# Reshaping a minibinder against a DUF7878 domain-containing protein

A methionine on a loop of the target, a DUF7878 domain-containing protein, lies where two helices of a 64-residue minibinder come to rest. Around it are other nonpolar side chains and a scattering of charged ones.

Target sequence: MLLTYDALDLTEVRGRAPVDVLAGVDAGFRVVDGDRVVYEDPSFPVVELAWSLLRWLDQPDRGDFVFDSMSFEEPGALTVRRQGAGWVFGSVFVPDVASDPVSWGEVERSVRAFTRRVTADLTAVGLDATDALRYPPAR

Starting binder: MSPLDFFRVLLERWRRRASSSSSRRRRFSSASAGEHLIRWFRKQFPGYGDDPESERELRAAAAQ

Computed backbone of the complex, before any changes:
Amino acid sequence: MLLTYDALDLTEVRGRAPVDVLAGVDAGFRVVDGDRVVYEDPSFPVVELAWSLLRWLDQPDRGDFVFDSMSFEEPGALTVRRQGAGWVFGSVFVPDVASDPVSWGEVERSVRAFTRRVTADLTAVGLDATDALRYPPAR
Amino acid sequence: MSPLDFFRVLLERWRRRASSSSSRRRRFSSASAGEHLIRWFRKQFPGYGDDPESERELRAAAAQ
């Protein structure tokens, strides 16, 4: 699976605090299964998504991921749901399209590749990726 | 930045955008946005804002 985006749009970034980065950064976003686009949005909160996915991966149980975003009234702009022995990427906004099932190892690898790119791109524009993506700080 | 401070800044950003920003698929009705953000906050930060004073503060902030 490939979670990919175009250049970061920083026009709504008003400060450098975690809330400014999580809420203010958008990009054109796509979820791609081989040659097939499963979901796309021209202006998507890619930093919030990375943050939410990392918190999901840190959970002790492997529950379904349903993106519950501060920017979307309806949860599920991105979903990663167990289906049989595999996992399926989809969106509530495109209910008739879903990825082929993939292993958990592929889910984790795909998510971590995406979050590494978000980290690198935030750093390249002078924003503190660690401060944002690990918010709130460990106790 | 505490989670409560995070939430206050988030609401301020939302109010600013709702009054002047162009519409997108992510826009809310004014009636539902505050309730969504409170629900979202409680889910994301369990244990923060649980006391009656913090609860009133969250509700008062969202009602603005």

Every structure and every verdict on binding here is computed, and none has been checked by experiment. Each step mutates the best design so far and is compared with it.

Step 1. Q: The binder's F28 rests against target S71, F72 and E73, and its K43 forms a salt bridge with target D68. Would F28->M with K43->M make a stronger or weaker candidate? A: Neither; the prediction is about the same, so the starting design stays. M28 keeps S71 and E73 but lets go of F72, and M43 only grazes D68. That salt bridge appears dispensable.

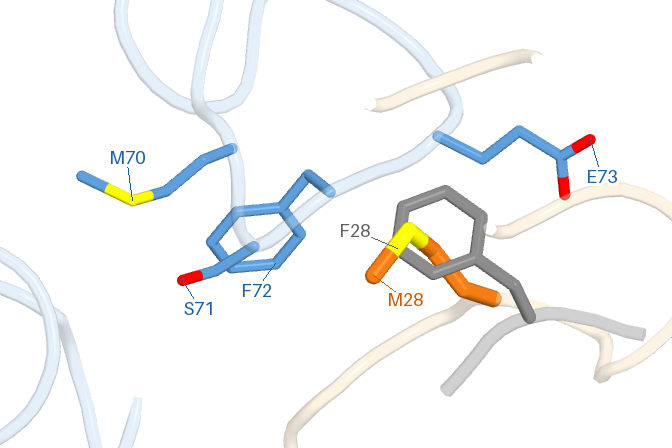
F28->M beside target S71, F72 and E73, with the old side chain gray, the new one orange and target residues blue. The close-ups each come from a single predicted structure, whose polar contacts are dashed; the text follows the consensus of the predictions, so the two can differ.

Step 2. Q: In the binder's first helix, L10 touches target V19 and M70, while R13 pairs with target D20 and hydrogen-bonds to the target's E12 backbone. Is the L10->A, R13->F variant a stronger or weaker binder? A: Stronger, as predicted, and both mutations carry forward. A10 hardly reaches the target, but F13 lies against target E12, A23 and G24, and binder R17 gains a salt bridge to target D26. Alanine and glycine leave a shallow surface that plausibly suits a flat ring, though neither mutation is tested alone.

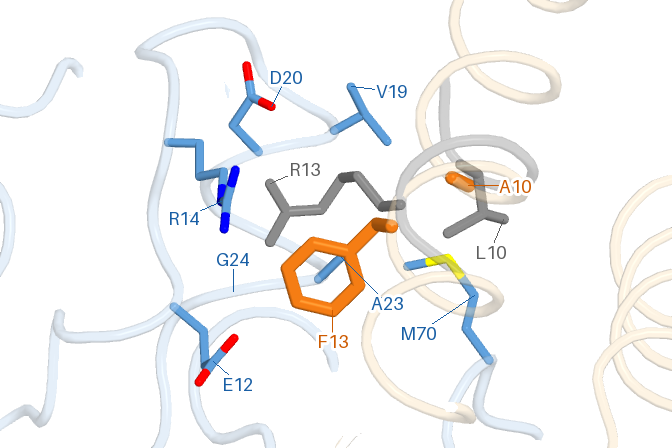
R13->F and L10->A near target E12, V19, D20, A23, G24 and M70.

Step 3. Q: Binder F6 nestles among target V19, L22, M70 and Y135. In the second helix, H36 hydrogen-bonds to the target backbone at S69, M70 and F72, and L37 leans on M70. Do F6->I, H36->D and L37->F make the binder stickier? A: No, it is predicted to be far less sticky, and all three are dropped. No reliable bound arrangement emerges, so there are no new contacts to read. Losing the F6 ring could hurt, as could putting an aspartate near target E73.

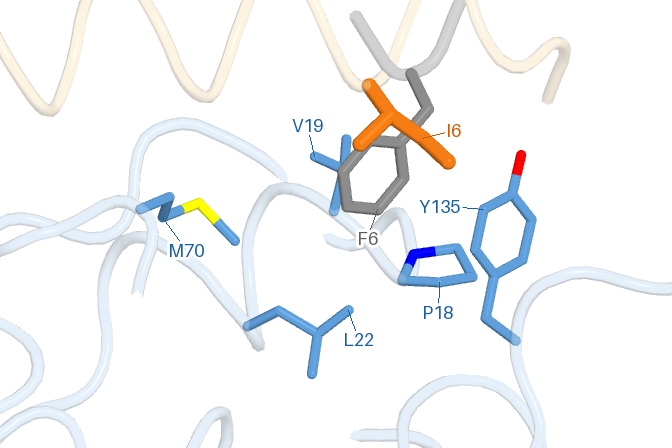
F6->I among target V19, L22, M70 and Y135.

Step 4. Q: F6->E changes that same residue beside target V19, L22, M70 and Y135, and F28->I changes a loop contact with target S71 and E73. Should we worry about binding? A: Yes, it is predicted to worsen greatly, and the pair is discarded. E6 still touches V19 and hydrogen-bonds to Y135 but loses L22 and M70, and binder M1 comes away from V19 and Y135. I28 keeps its predecessor's contacts, so the likelier culprit is the charge placed in a nonpolar patch.

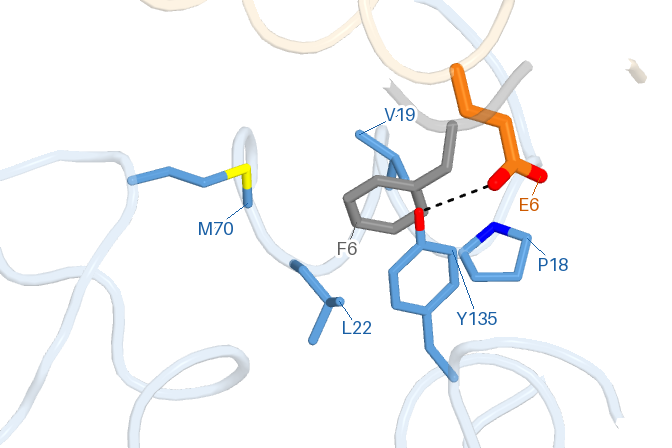
F6->E with target V19, L22, M70 and Y135.

Step 5. Q: Binder M1 covers target A17, V19 and Y135, with a backbone hydrogen bond to Y135. Binder W40 spans target W51, D68, S69 and M70 and bonds to the D68 backbone. Is the M1->P, W40->Y variant going to bind worse? A: Yes, far worse by prediction, so neither mutation stays. P1 merely brushes Y135. Y40 finds a hydrogen bond to target E48 but gives up W51 and the D68 backbone bond. Tyrosine probably cannot match the indole's shape, although the loss at the N-terminus may matter too.

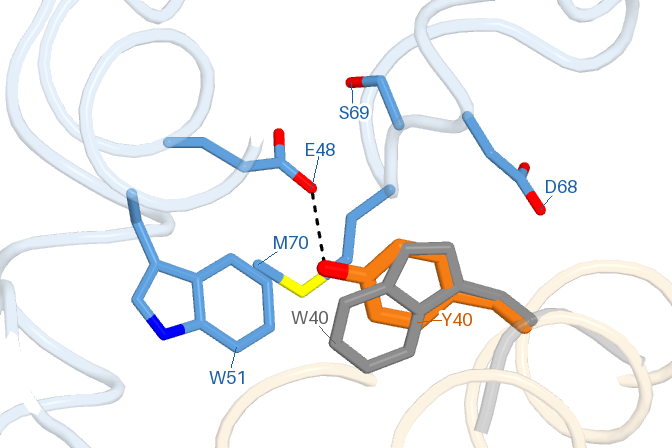
W40->Y amid target E48, W51, D68, S69 and M70.

Step 6. Q: Binder W14 touches target M70 and S71, binder S20 has no lasting partner, and binder R24 skims target P42 and S43. Would W14->F, S20->R and R24->K give a stronger or weaker candidate? A: Stronger, the prediction suggests, and all three are kept. F14 holds M70 and S71 and adds target A23, R20 forms a salt bridge with target E12, and K24 makes no steady contact. A better-fitting ring and the new charge pair may both contribute.

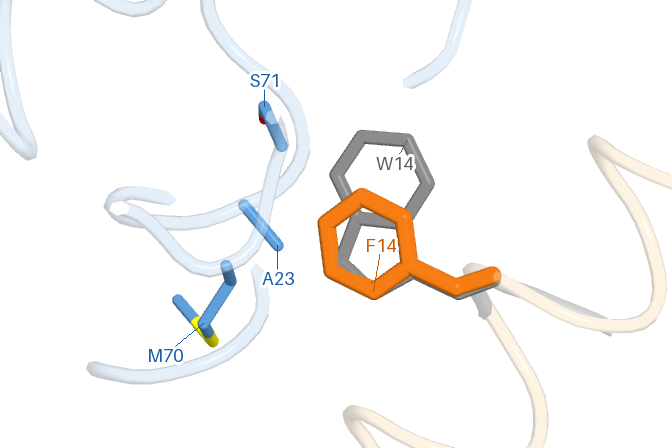
W14->F against target A23, M70 and S71.

Step 7. Q: Binder R16 sits against the like-charged target R14. Further along the binder, R27 has no regular partner, F28 touches target S71, F72 and E73, and S32 just reaches E73. Is a variant with R16->D, R27->H, F28->I and S32->R a stronger or weaker binder? A: It is predicted to be stronger and becomes the best design so far. D16 forms a salt bridge with R14, and R32 forms one with E73. I28 touches F72 and E73, while H27 stays unengaged. Better charge matching is the natural explanation, though the four mutations share the result.

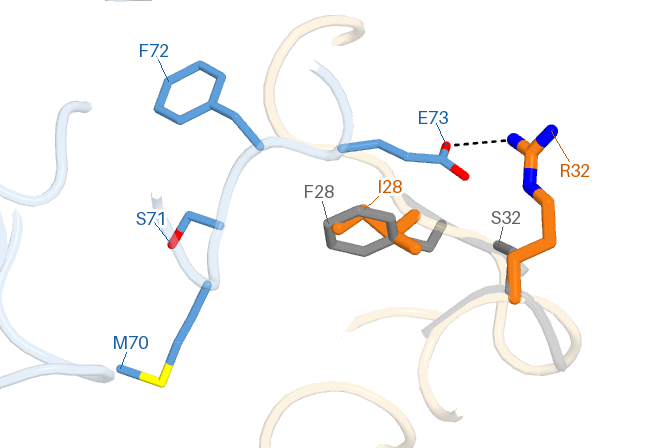
F28->I and S32->R alongside target S71, F72 and E73.

Step 8. Q: Neither A33 in the binder's second helix nor S54 in its fourth is in steady contact with the target. Do A33->V and S54->N make it stickier? A: Yes, stickier as modelled, and both carry forward. The new residues also stay off the target. Elsewhere, binder M1 picks up target P18 and binder F45 picks up target W51, but contacts at the mutated positions do not explain the gain.

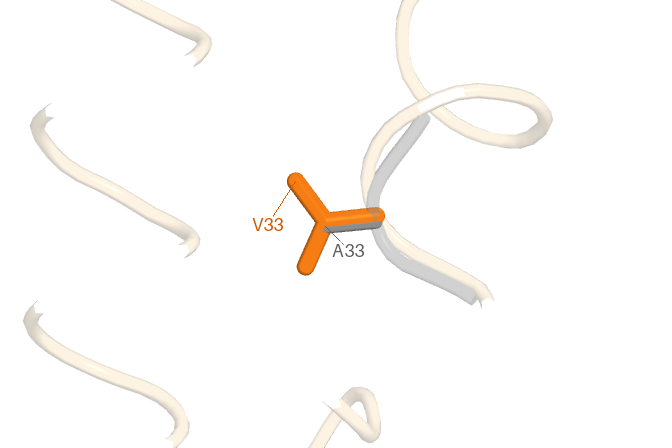
A33->V, with no target residue near enough to draw.

Step 9. Q: S29->R alters a binder loop residue with no stable contact, and K43->E reverses the charge paired with target D68. Should we fear for binding? A: No, predicted binding is about unchanged, and the mutations are not adopted. R29 finds no partner, and E43 loses the salt bridge. Binder K24 gains salt bridges to target E12 and D26, which may compensate, but as in step 1, K43 looks optional.

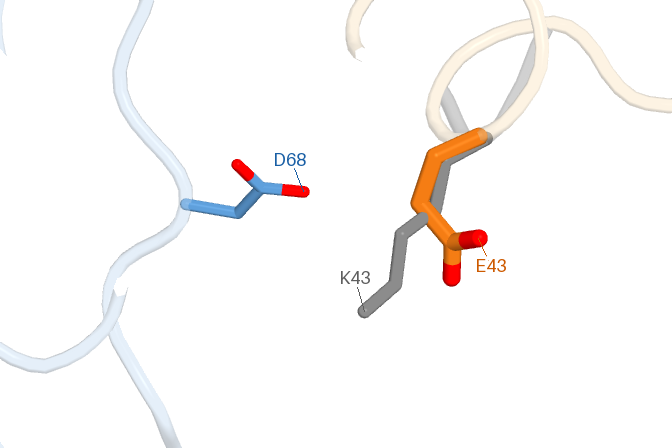
K43->E next to target D68.

Step 10. Q: On the binder's first helix, A10 grazes target V19 and M70, F13 covers target E12, R14, A23 and G24, and D16 pairs with R14. Will A10->D, F13->T and D16->E make it bind worse? A: Yes, much worse in the prediction, and the set is rejected. The binder can no longer be placed with confidence. An acid facing nonpolar residues and the loss of the F13 ring are both reasonable suspects.

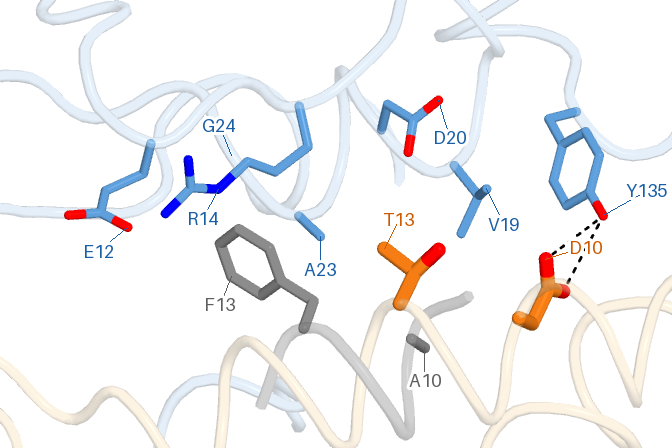
F13->T and A10->D near target E12, R14, V19, A23 and G24.

Step 11. Q: The binder's own E12 brushes target R14, its F13 lies across target E12, R14, A23 and G24, and its L37 meets target M70. Would E12->Q, F13->S and L37->F make a stronger or weaker candidate? A: Weaker, by prediction, so none is retained. F37 still meets M70, but Q12 and S13 have no steady contact. Serine is probably too small and polar to cover the surface that phenylalanine does.

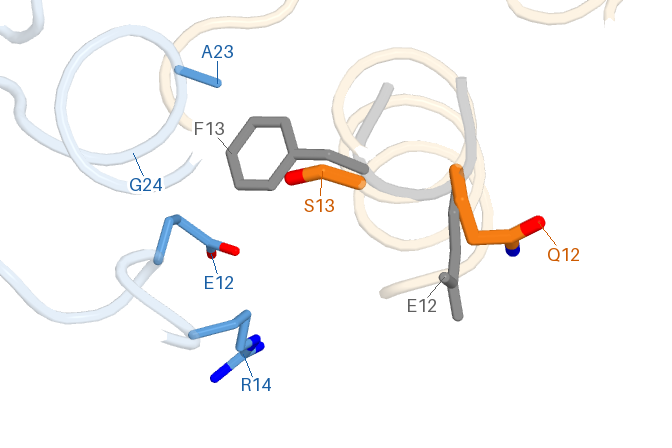
Binder F13->S and E12->Q facing target E12, R14, A23 and G24.

Step 12. Q: Binder V9 touches target V19, and binder S29 has no fixed partner. Is the V9->T, S29->R variant a stronger or weaker binder? A: Neither; it is computed to be on par, and the best design so far stands. T9 still touches V19, and R29 again stays free. Threonine has nearly the shape of valine, which may be all this contact needs.

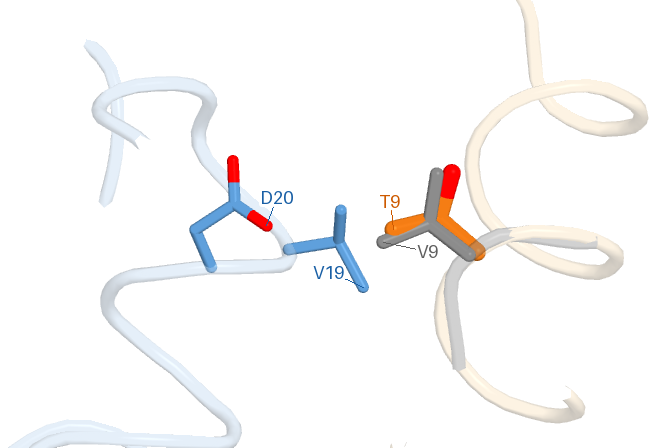
V9->T beside target V19 and D20.

Step 13. Q: Binder F6 sits among target V19, L22, M70 and Y135, with binder A10 just reaching V19 and M70. Binder I28 touches target F72 and E73, and binder W40 spans target W51 and D68 through M70. Do F6->H, A10->F, I28->Q and W40->I make it stickier? A: No, less sticky as modelled, and all four are set aside. F10 reaches widely, to target V19, L22, A23, M70 and Y135. However, H6 loses L22 and M70, Q28 only skims E73, and I40 loses W51 and the D68 backbone bond. Those losses seem to outweigh whatever F10 offers.

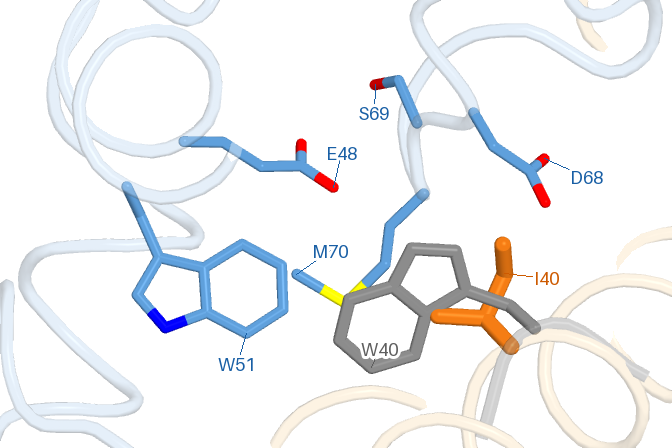
W40->I with target W51, D68, S69 and M70.

Step 14. Q: Binder F14 contacts target A23, M70 and S71. Binder H36 rests on target M70 and E73 and hydrogen-bonds to the backbone of S69 and M70. Should F14->V with H36->W worry us? A: Yes, binding is predicted to worsen, and both are dropped. V14 reaches only M70, and W36 keeps the packing without the hydrogen bonds. Valine seems too short, and the bulkier indole probably cannot line up with the backbone as histidine does.

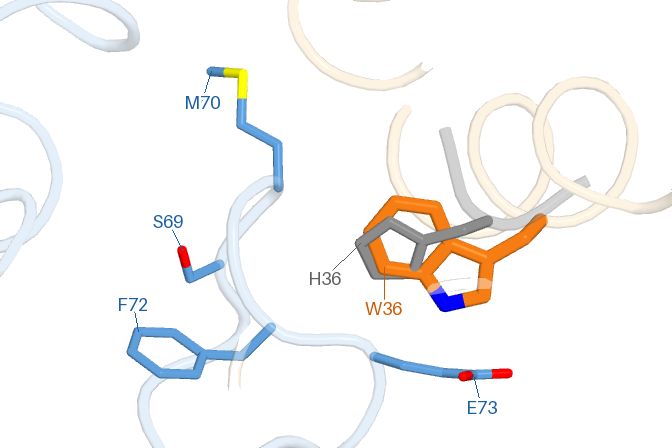
H36->W beside target S69, M70, F72 and E73.

Step 15. Q: In the binder's loop, R25 pairs with target D41, bonds to the E40 backbone and touches F72 and F93. Its neighbor R26 pairs with target D26, bonds to S43 and touches F72. Binder F14 and H36 hold the contacts just described. Is a variant with F14->I, R25->L, R26->I and H36->W going to bind worse? A: Yes, far worse by prediction, and it is discarded. L25 scarcely touches the target, I26 meets only target S71, I14 keeps only target M70, and W36 again lacks the backbone bonds. The larger drop than in step 14 suggests that the arginines' polar contacts matter.

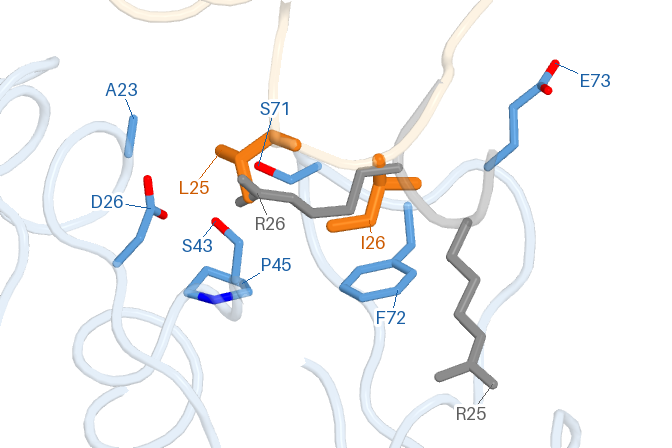
R26->I and R25->L near target D26, S43, S71 and F72.

Step 16. Q: Binder M1 lies along target A17, P18, V19 and Y135, and binder V9 touches V19. Would M1->I with V9->I be a stronger or weaker candidate? A: Neither; it is predicted to be about equivalent and is not adopted. I1 loses A17 and V19 but keeps P18, Y135 and the backbone hydrogen bond to Y135, while I9 still touches V19. Both positions appear to accept another aliphatic side chain.

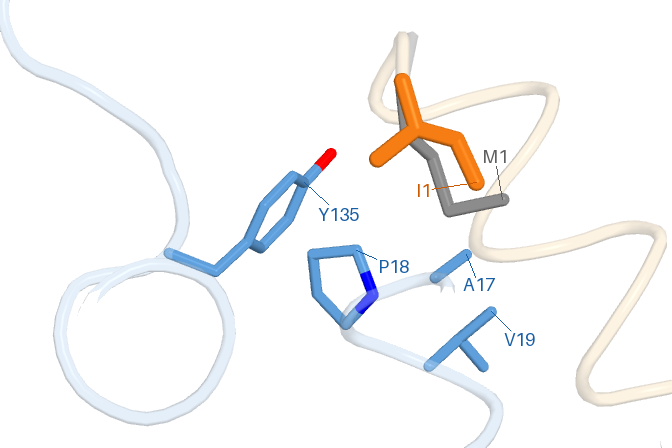
M1->I among target A17, P18, V19 and Y135.

The best design overall comes from step 8. It carries L10->A, R13->F, W14->F, R16->D, S20->R, R24->K, R27->H, F28->I, S32->R, A33->V and S54->N. Its interface is confidently modelled, and it is predicted to bind far better than the start.

Final binder: MSPLDFFRVALEFFRDRASRSSSKRRHISSARVGEHLIRWFRKQFPGYGDDPENERELRAAAAQ

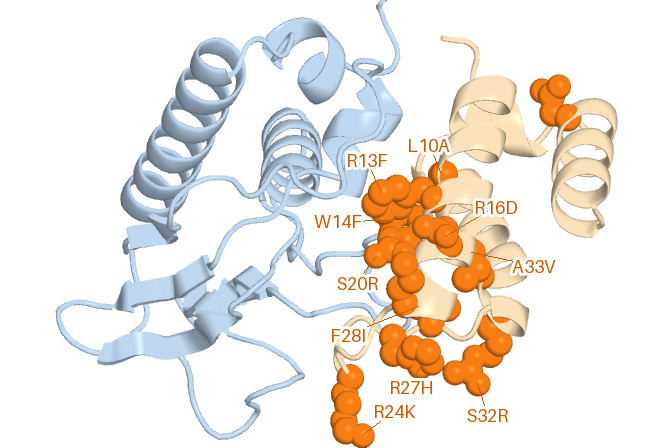
The final complex, with the target pale blue, the binder pale orange and side chains that differ from the start as orange spheres.

So what does this target want? Since the mutations come in groups, the lessons for single positions are inferences. The predictions favor nonpolar rings along the binder's first helix: F6 against target V19, L22, M70 and Y135, F13 over target A23 and G24, and F14 beside target M70 and S71. On the second helix they favor H36 and W40, which combine packing with hydrogen bonds to the target backbone from D68 to M70.

Around that core, the predictions favor complementary charges: an acid at binder position 16 for target R14, and arginines at 17, 20, 25, 26 and 32 for target E12, D26, D41 and E73. Binder positions 9, 29 and 43 look forgiving, and 1 and 28 accept some other nonpolar residues. The changes to avoid are acids at 6 or 10, smaller residues in place of the core rings, tryptophan at 36, and aliphatic replacements for the loop arginines at 25 and 26.